Biochemist: The target is a SnoaL-like domain-containing protein: MTVSPPQAPYVCAELYAQIQQFYSRQMNLLDGSAADPVAWSQTFTEDAVLGSNFQETPDTGRAAILKSMRDALAHISAQGTGDFRHWLAMIDVQPQPDGTLRTRYYGLAMATPEGGSLKIRGHVLCRDELVRRAGRWLVRRRHLEADGVPA

The starting binder is an 81-residue miniprotein: MSRAQALLDELREAMKRDPEIREALERIRRGDPEARRALARRQKRLVQEYGKKYGFNSAYFHIYMGGYIPDVAREIAEAMQ

Predicted starting complex, target first:
């Protein structure tokens, strides 16, 4: 007889729904004609760190994170890829003893150029540290891992 | 012309003239199992080099995953046939 290790406790439904809504609102700030990258950057703490396996150095601080997003939007525009849509799924939420949350999820970025077909333009595994400040969740740390990126 | 467009234009020309990219594409055609990784490494280095020149930190992800780099590589491979 084998005994599986106990599963980690699930978060309560209200917390999970808040985190789902947080990520939905965060992505809405990047997508389409209503995009507002300044407002998007304010969903990060002032001292946040955003790293990845495709950057040589992480973006440290809200200003660096905003600059990198503006640069990304400029590259998207220059390539003529059309409006992006972000989809986040498989969101796992692990509360920490200090009241922060660690999250793990997948992100897709998709676009359909005019007259063309749907293209997946990004697929990443994401790991966040979320902190609660003034009744709101903010990202203090984010790490993005894209498949297929060589060392 | 924007900084982003200038980067894309210069990178396209750099890839077309790069002997390491041409060699990796030829190795792919011969069935060399290491060649796709070699190609990807060279493309990443070129994007990082030109990204630094234009002040972009995360250019690799947005240019490569957006399809521009693979599209240019495909054009080069087709011209080699």
């Amino acid at each position: 007889m084998t005994v599986s290790p106990p599963q980690a406790p699930y978060v309560c439904a209200e917390l999970y729904a808040q985190i789902q809504q947080f990520y939905s609102r965060q992505m809405n700030l990047l997508d389409g004609s209503a995009a507002d990258p300044v407002a998007w950057s304010q969903t990060f703490t002032e001292d946040a760190v955003l790293g990845s396996n495709f950057q040589e150095t992480p973006d440290t601080g809200r200003a660096a994170i905003l600059k990198s997003m503006r640069d990304a939007l400029a590259h998207i525009s220059a390539q003529g890829t059309g409006d992006f849509r972000h989809w986040l799924a498989m969101i796992d939420v692990q509360p920490q003893p200090d009241g922060t949350l660690r999250t793990r999820y997948y992100g897709l970025a998709m676009a359909t150029p005019e007259g063309g077909s749907l293209k997946i333009r990004g697929h990443v595994l994401c790991r966040d540290e979320l902190v609660r400040r003034a009744g709101r969740w903010l990202v203090r740390r984010r790490h993005l891992e894209a498949d297929g990126v060589p060392a | 012309m924007s900084r982003a467009q200038a980067l894309l234009d210069e990178l396209r020309e750099a890839m077309k003239r790069d002997p390491e990219i041409r060699e990796a594409l030829e190795r792919i055609r011969r069935g060399d199992p290491e060649a796709r990784r070699a190609l990807a490494r060279r493309q990443k280095r070129l994007v990082q080099e030109y990204g630094k020149k234009y002040g972009f930190n995360s250019a690799y992800f947005h240019i490569y995953m957006g399809g521009y780099i693979p599209d240019v590589a495909r054009e080069i491979a087709e011209a080699m046939q």

Where does it sit?

Structural biologist: Its first helix lies against the target helix bearing H75 and A78, its third meets the loop around target P150, and its fourth reaches target F54 and V124. Every structure and binding effect here is computed, not measured.

Biochemist: What happens with K to W at position 52, N to L at 57 and F to Y at 61?

Structural biologist: Predicted affinity is far lower, and no reliable pose emerges. The swaps remove a third-helix salt bridge to target E56 and a loop side chain that hydrogen-bonds to target T57 and D59, and add a hydroxyl to a fourth-helix ring packed against target F54. Any could be responsible.

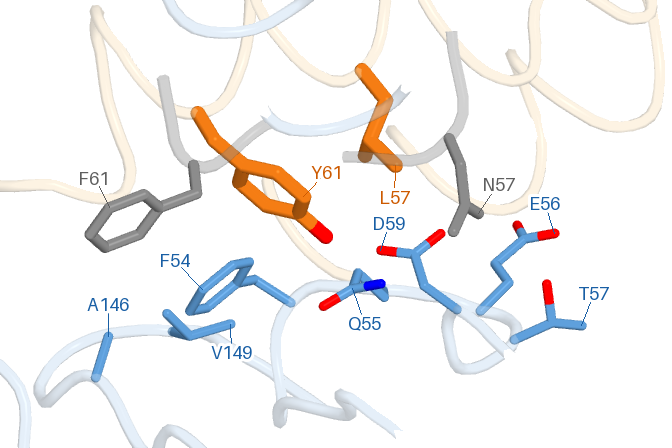
F to Y at 61 and N to L at 57, overlaid on the earlier pose near target F54, T57 and D59, with old side chains gray, new ones orange and target residues blue. Each close-up shows one of several predicted models, with close polar atoms joined by dashes; a bond that most other predictions lack is treated as absent in the text.

Biochemist: And R to Y at position 36, A to V at 40 and E to D at 75?

Structural biologist: Predicted affinity is essentially unchanged, so the baseline stays. Binder positions 36 and 75 make no lasting contact either way. In the third helix, V40 loses alanine's contact with target P150, while binder K44 finds new backbone partners nearby, perhaps compensating.

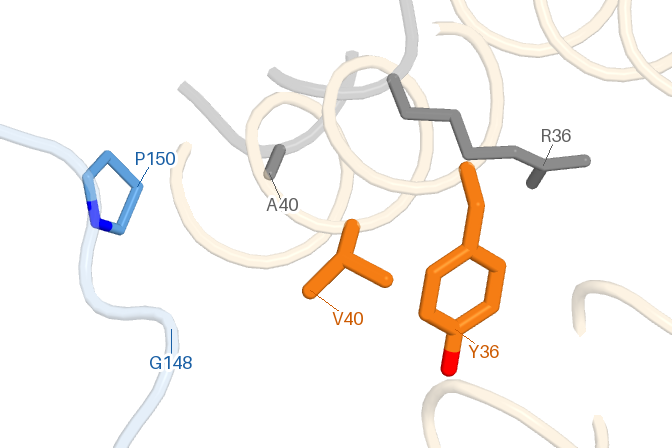
A to V at 40 and R to Y at 36, with target G148 and P150.

Biochemist: Q to F at position 5, L to V at 8 and F to N at 56?

Structural biologist: This is expected to be a weaker binder, with no dependable pose. Binder L8 rests on target A78, which Q5 only grazes, and the loop's F56 covers target D71 and H75. Smaller side chains at 8 and 56 plausibly bury less surface.

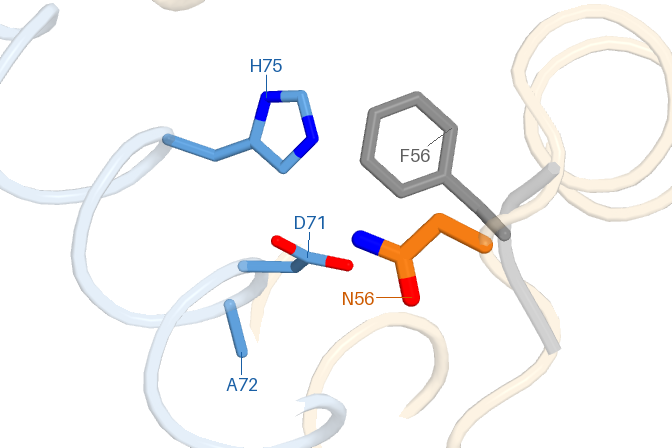
F to N at 56, with target D71, A72 and H75.

Biochemist: R to N at position 41, N to H at 57 and S to K at 58?

Structural biologist: The modelled interface deteriorates sharply, leaving the pose uncertain. In the baseline, binder R41 leans on target P150, N57 bonds to target D59, and S58 opens the fourth helix beside target Q55. Histidine may not reproduce the asparagine's hydrogen-bond geometry.

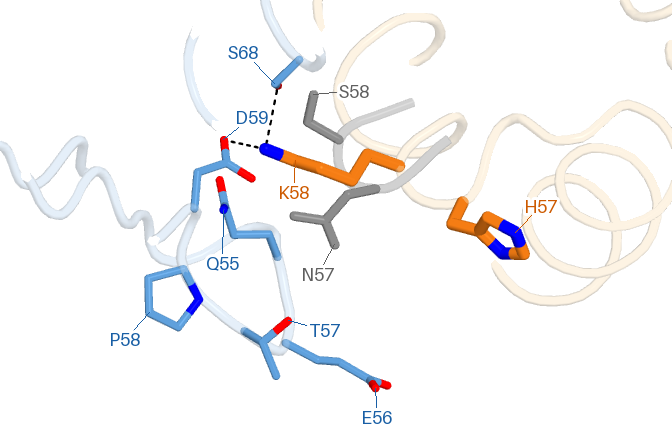
S to K at 58 and N to H at 57, with target Q55, T57 and D59.

Biochemist: L to E at position 7, H to Y at 62 and Y to W at 68?

Structural biologist: These are predicted to strengthen binding, and become the baseline. Binder E7 hydrogen-bonds to target H75, where leucine only packed. In the fourth helix, Y62 trades histidine's contacts with target A72 and Q79 for target F54, a natural partner for an aromatic ring. W68, in the fifth helix, stays on target Q79. Their separate contributions are unknown.

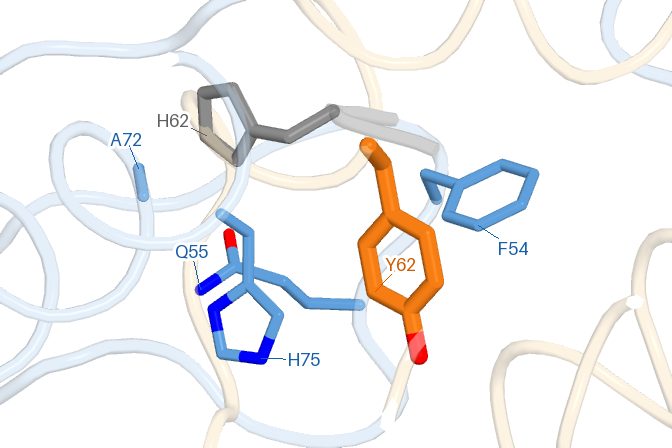
H to Y at 62, with target F54, A72 and H75.

Biochemist: R to I at position 37, K to A at 44 and F to K at 56?

Structural biologist: Predicted affinity is lower. Binder R37 only brushes the target, but K44 lies along target F54, V149 and P150 and bonds to the proline's backbone. Alanine keeps just the P150 packing, probably for lack of reach and an amino group. Binder K56 still touches target D71 and H75.

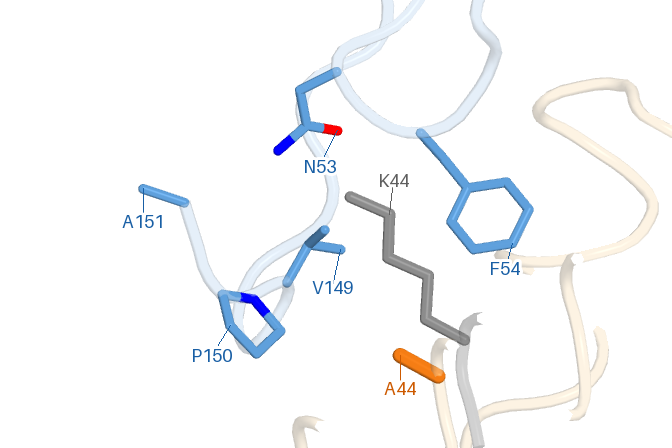
K to A at 44, with target F54, V149 and P150.

Biochemist: R to P at position 41, Y to R at 60 and M to L at 65?

Structural biologist: Expect a much weaker binder, without a credible pose. Binder Y60, in the fourth helix, sits among target W40, L50, M69 and L144, a greasy setting likely to disfavor a charge. Proline may also distort the third helix, and the loop's M65 had been touching target Q79.

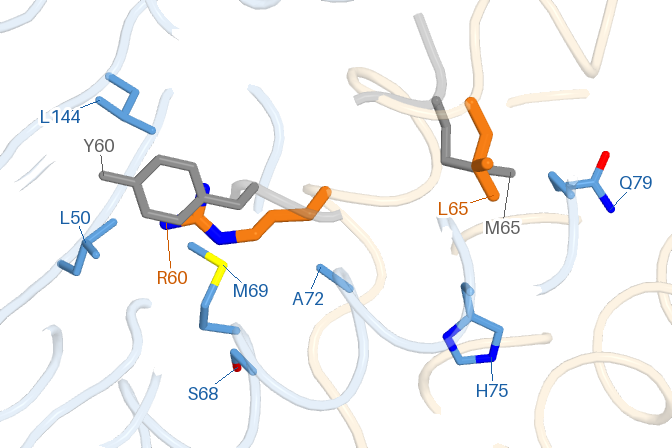
Y to R at 60 and M to L at 65, with target L50, M69, Q79 and L144.

Biochemist: Q to R at position 5, S to D at 58 and I to L at 69?

Structural biologist: The modelled interface improves, and this becomes the baseline. Binder R5 hydrogen-bonds to the backbone of target A78, which glutamine hardly reached. D58 gives up serine's contacts with target S68, though aspartate may stabilize the start of its helix, and position 69 stays off the interface. Elsewhere, binder Y50 takes over E7's hydrogen bond to target H75, and binder F56 gains target A72.

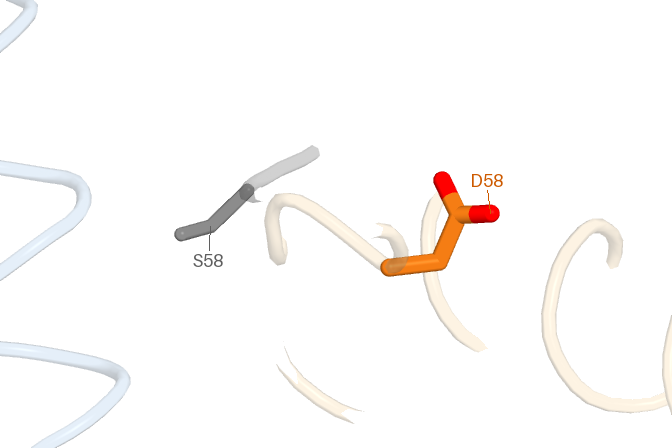
S to D at 58, with the old binder overlaid on the new pose and no target residue near enough to draw.

Biochemist: R to A at position 5, F to K at 56 and N to H at 57?

Structural biologist: That is expected to reduce affinity greatly. Binder A5 cannot make arginine's bond to target A78, K56 loses target A72, and H57 exchanges the bond to target D59 for a backbone bond to target S68. The loop probably fits less well.

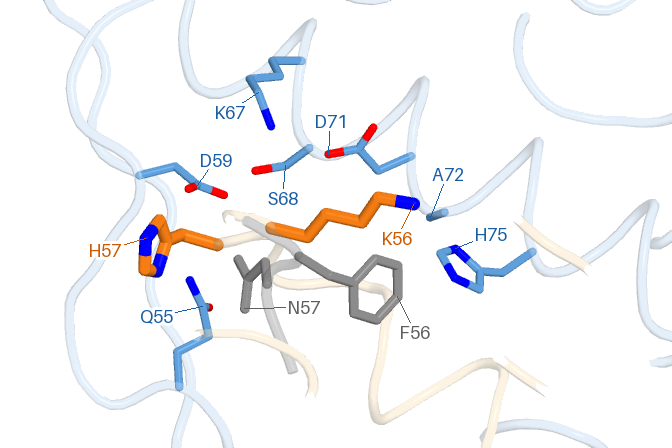
F to K at 56 and N to H at 57, with target D59, S68, A72 and H75.

Biochemist: R to K at position 5, L to F at 8 and Y to F at 60?

Structural biologist: Predicted affinity is much lower. Binder K5 keeps the charge but loses the bond to target A78, suggesting arginine's reach matters. F8 adds target Q79 to leucine's contact with H75, but binder F60 retains only A72 of tyrosine's target partners S68, M69 and A72.

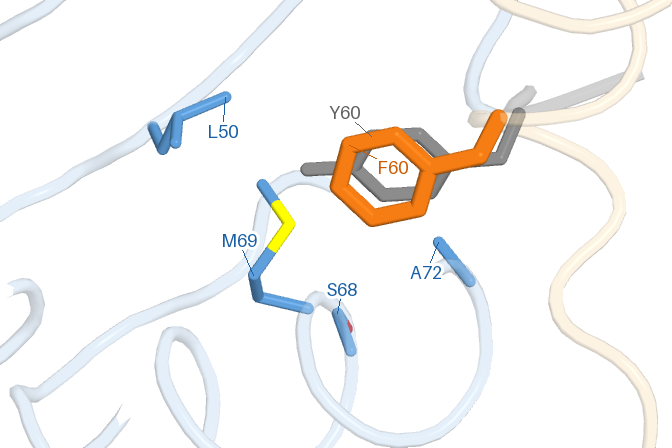
Y to F at 60, with target S68, M69 and A72.

Biochemist: K to R at position 44, Y to N at 50 and Y to G at 60?

Structural biologist: The modelled interface deteriorates badly. Binder R44 preserves the bond to target P150, but N50, in the third helix, leaves target H75, and G60 scarcely reaches target A72. Losing the rings is the likelier cause, and glycine may loosen the helix.

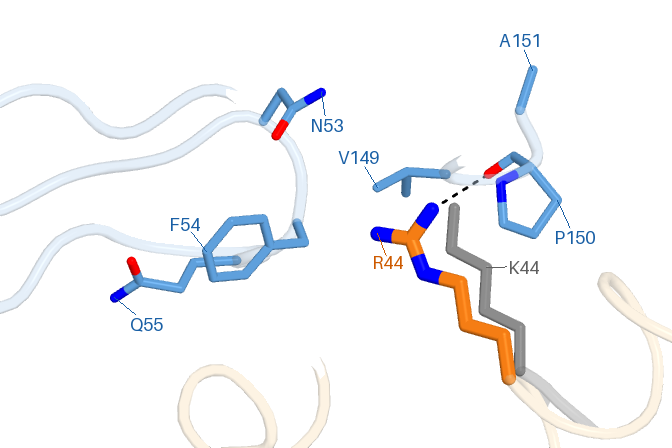
K to R at 44, with target F54, V149 and P150.

Biochemist: E to D at position 7, L to T at 8 and Y to Q at 64?

Structural biologist: They are predicted to weaken binding substantially, and the pose moves. Binder Y64, in the fourth helix, nestles among target M69, I76, F84, H86 and A109 and hydrogen-bonds to H86. Glutamine holds none of this, probably losing an anchor. The shorter D7 and T8 also retreat from target H75.

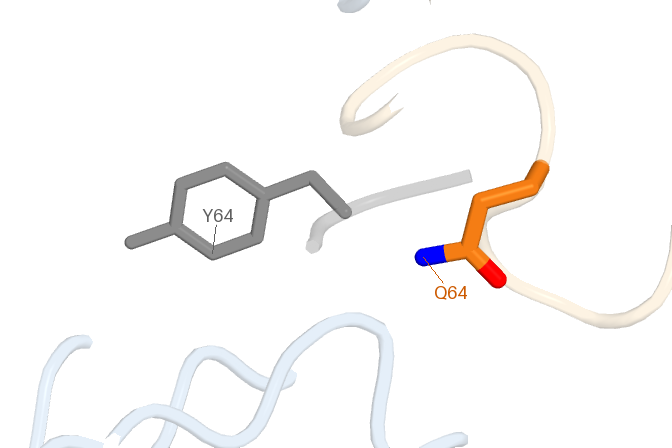
Y to Q at 64, with the old binder overlaid on the new pose and no target residue within drawing range.

Biochemist: A to H at position 40, Y to F at 50 and A to D at 59?

Structural biologist: Predicted affinity is far lower. Binder H40 stays on target P150, but F50, lacking the hydroxyl, loses both bonding and packing with target H75. At binder position 59, alanine fits against target F54 and Q55, while aspartate only skims F54, perhaps because burying its charge is costly.

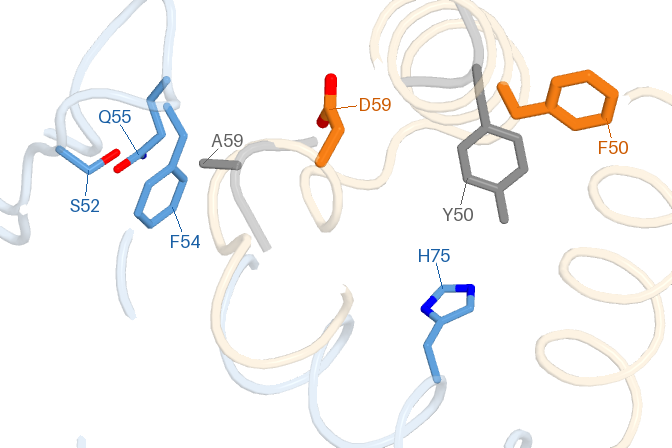
A to D at 59 and Y to F at 50, with target F54, Q55 and H75.

Biochemist: R to Y at position 5, Y to N at 50 and Y to K at 62?

Structural biologist: A far weaker binder is expected, and its placement is unresolved. The swaps replace side chains holding target A78, H75, and F54 with V149, respectively, so the damage may be spread across the site.

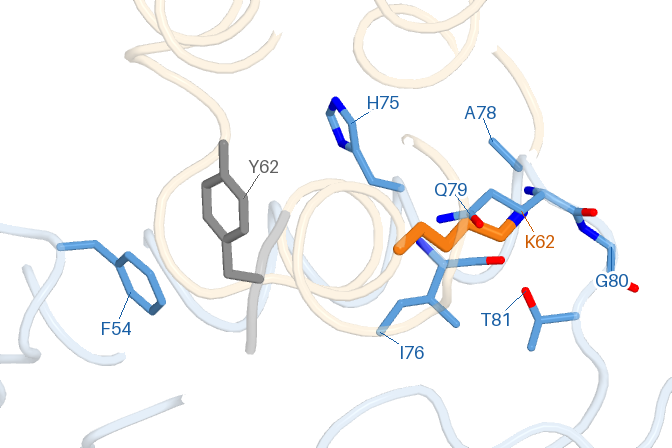
Y to K at 62, overlaid on the earlier pose, with target F54, H75 and Q79.

Biochemist: G to S at position 51, D to S at 58 and P to D at 70?

Structural biologist: The modelled interface deteriorates markedly. Binder S58 gains contact with target F54, and positions 51 and 70, in the third and fifth helices, touch nothing steadily before or after. Those contacts don't explain it, though binder Y50 leaves target H75, so a change in the binder's shape is possible.

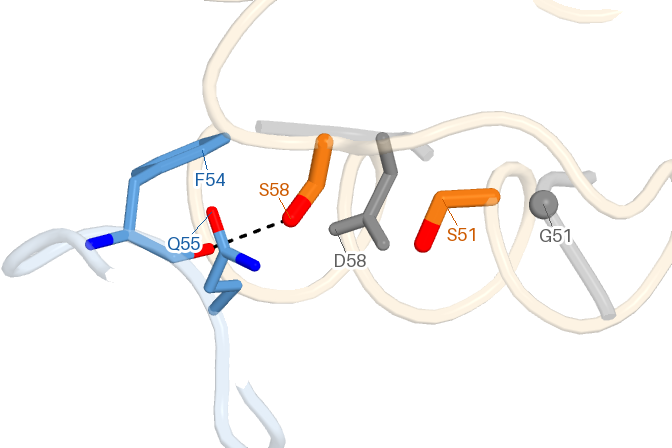
D to S at 58 and G to S at 51, with target F54 and Q55.

Biochemist: M to F at position 15, I to F at 63 and Y to F at 64?

Structural biologist: These are expected to reduce affinity steeply, and the binder shifts. Position 15 stays clear of the target. Binder F63 abandons isoleucine's contact with target L144, and F64 leaves the pocket for target G148. The missing hydroxyl bond to target H86 could be responsible, as could extra bulk at 63.

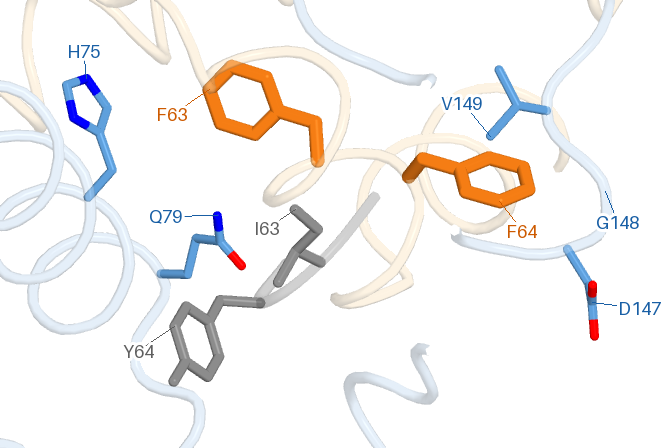
Y to F at 64 and I to F at 63, with the old binder overlaid on the new pose, near target H75, Q79 and G148.

Biochemist: Which design comes out best?

Structural biologist: The one carrying R5, E7, D58, Y62, W68 and L69. Its modelled interface is well defined, and its predicted affinity is far higher than at the start: MSRARAELDELREAMKRDPEIREALERIRRGDPEARRALARRQKRLVQEYGKKYGFNDAYFYIYMGGWLPDVAREIAEAMQ

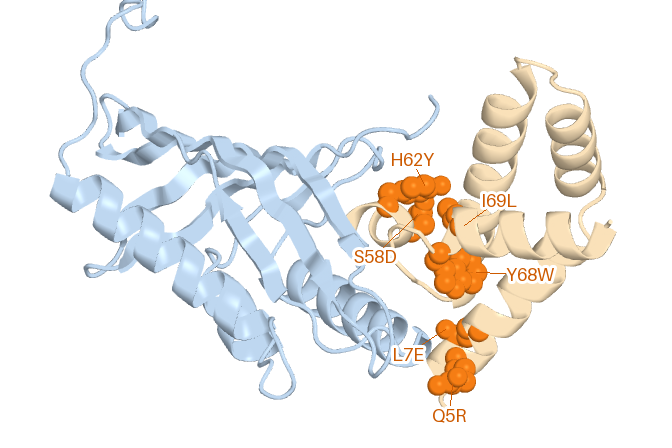
The final complex, with the target pale blue, the binder pale orange and side chains that differ from the start as orange spheres.

Biochemist: So what does this target want?

Structural biologist: The predictions favor an aromatic fourth helix on the binder: Y64 in the hydrophobic pocket, bonding to target H86, Y60 against target M69, and Y62 on target F54, with small A59 and aliphatic I63 alongside. Binder Y50, F56 and L8 cover target H75. Around the edge, they favor arginine at 5 for target A78, asparagine at 57 for target D59, a long basic side chain at 44 for target P150, and aspartate at 58 despite its lack of contact. They disfavor shrinking those rings, dropping the hydroxyls at 50, 60 or 64, and putting charges at 56, 59, 60 or 62. Since every swap comes with others, each preference remains an inference.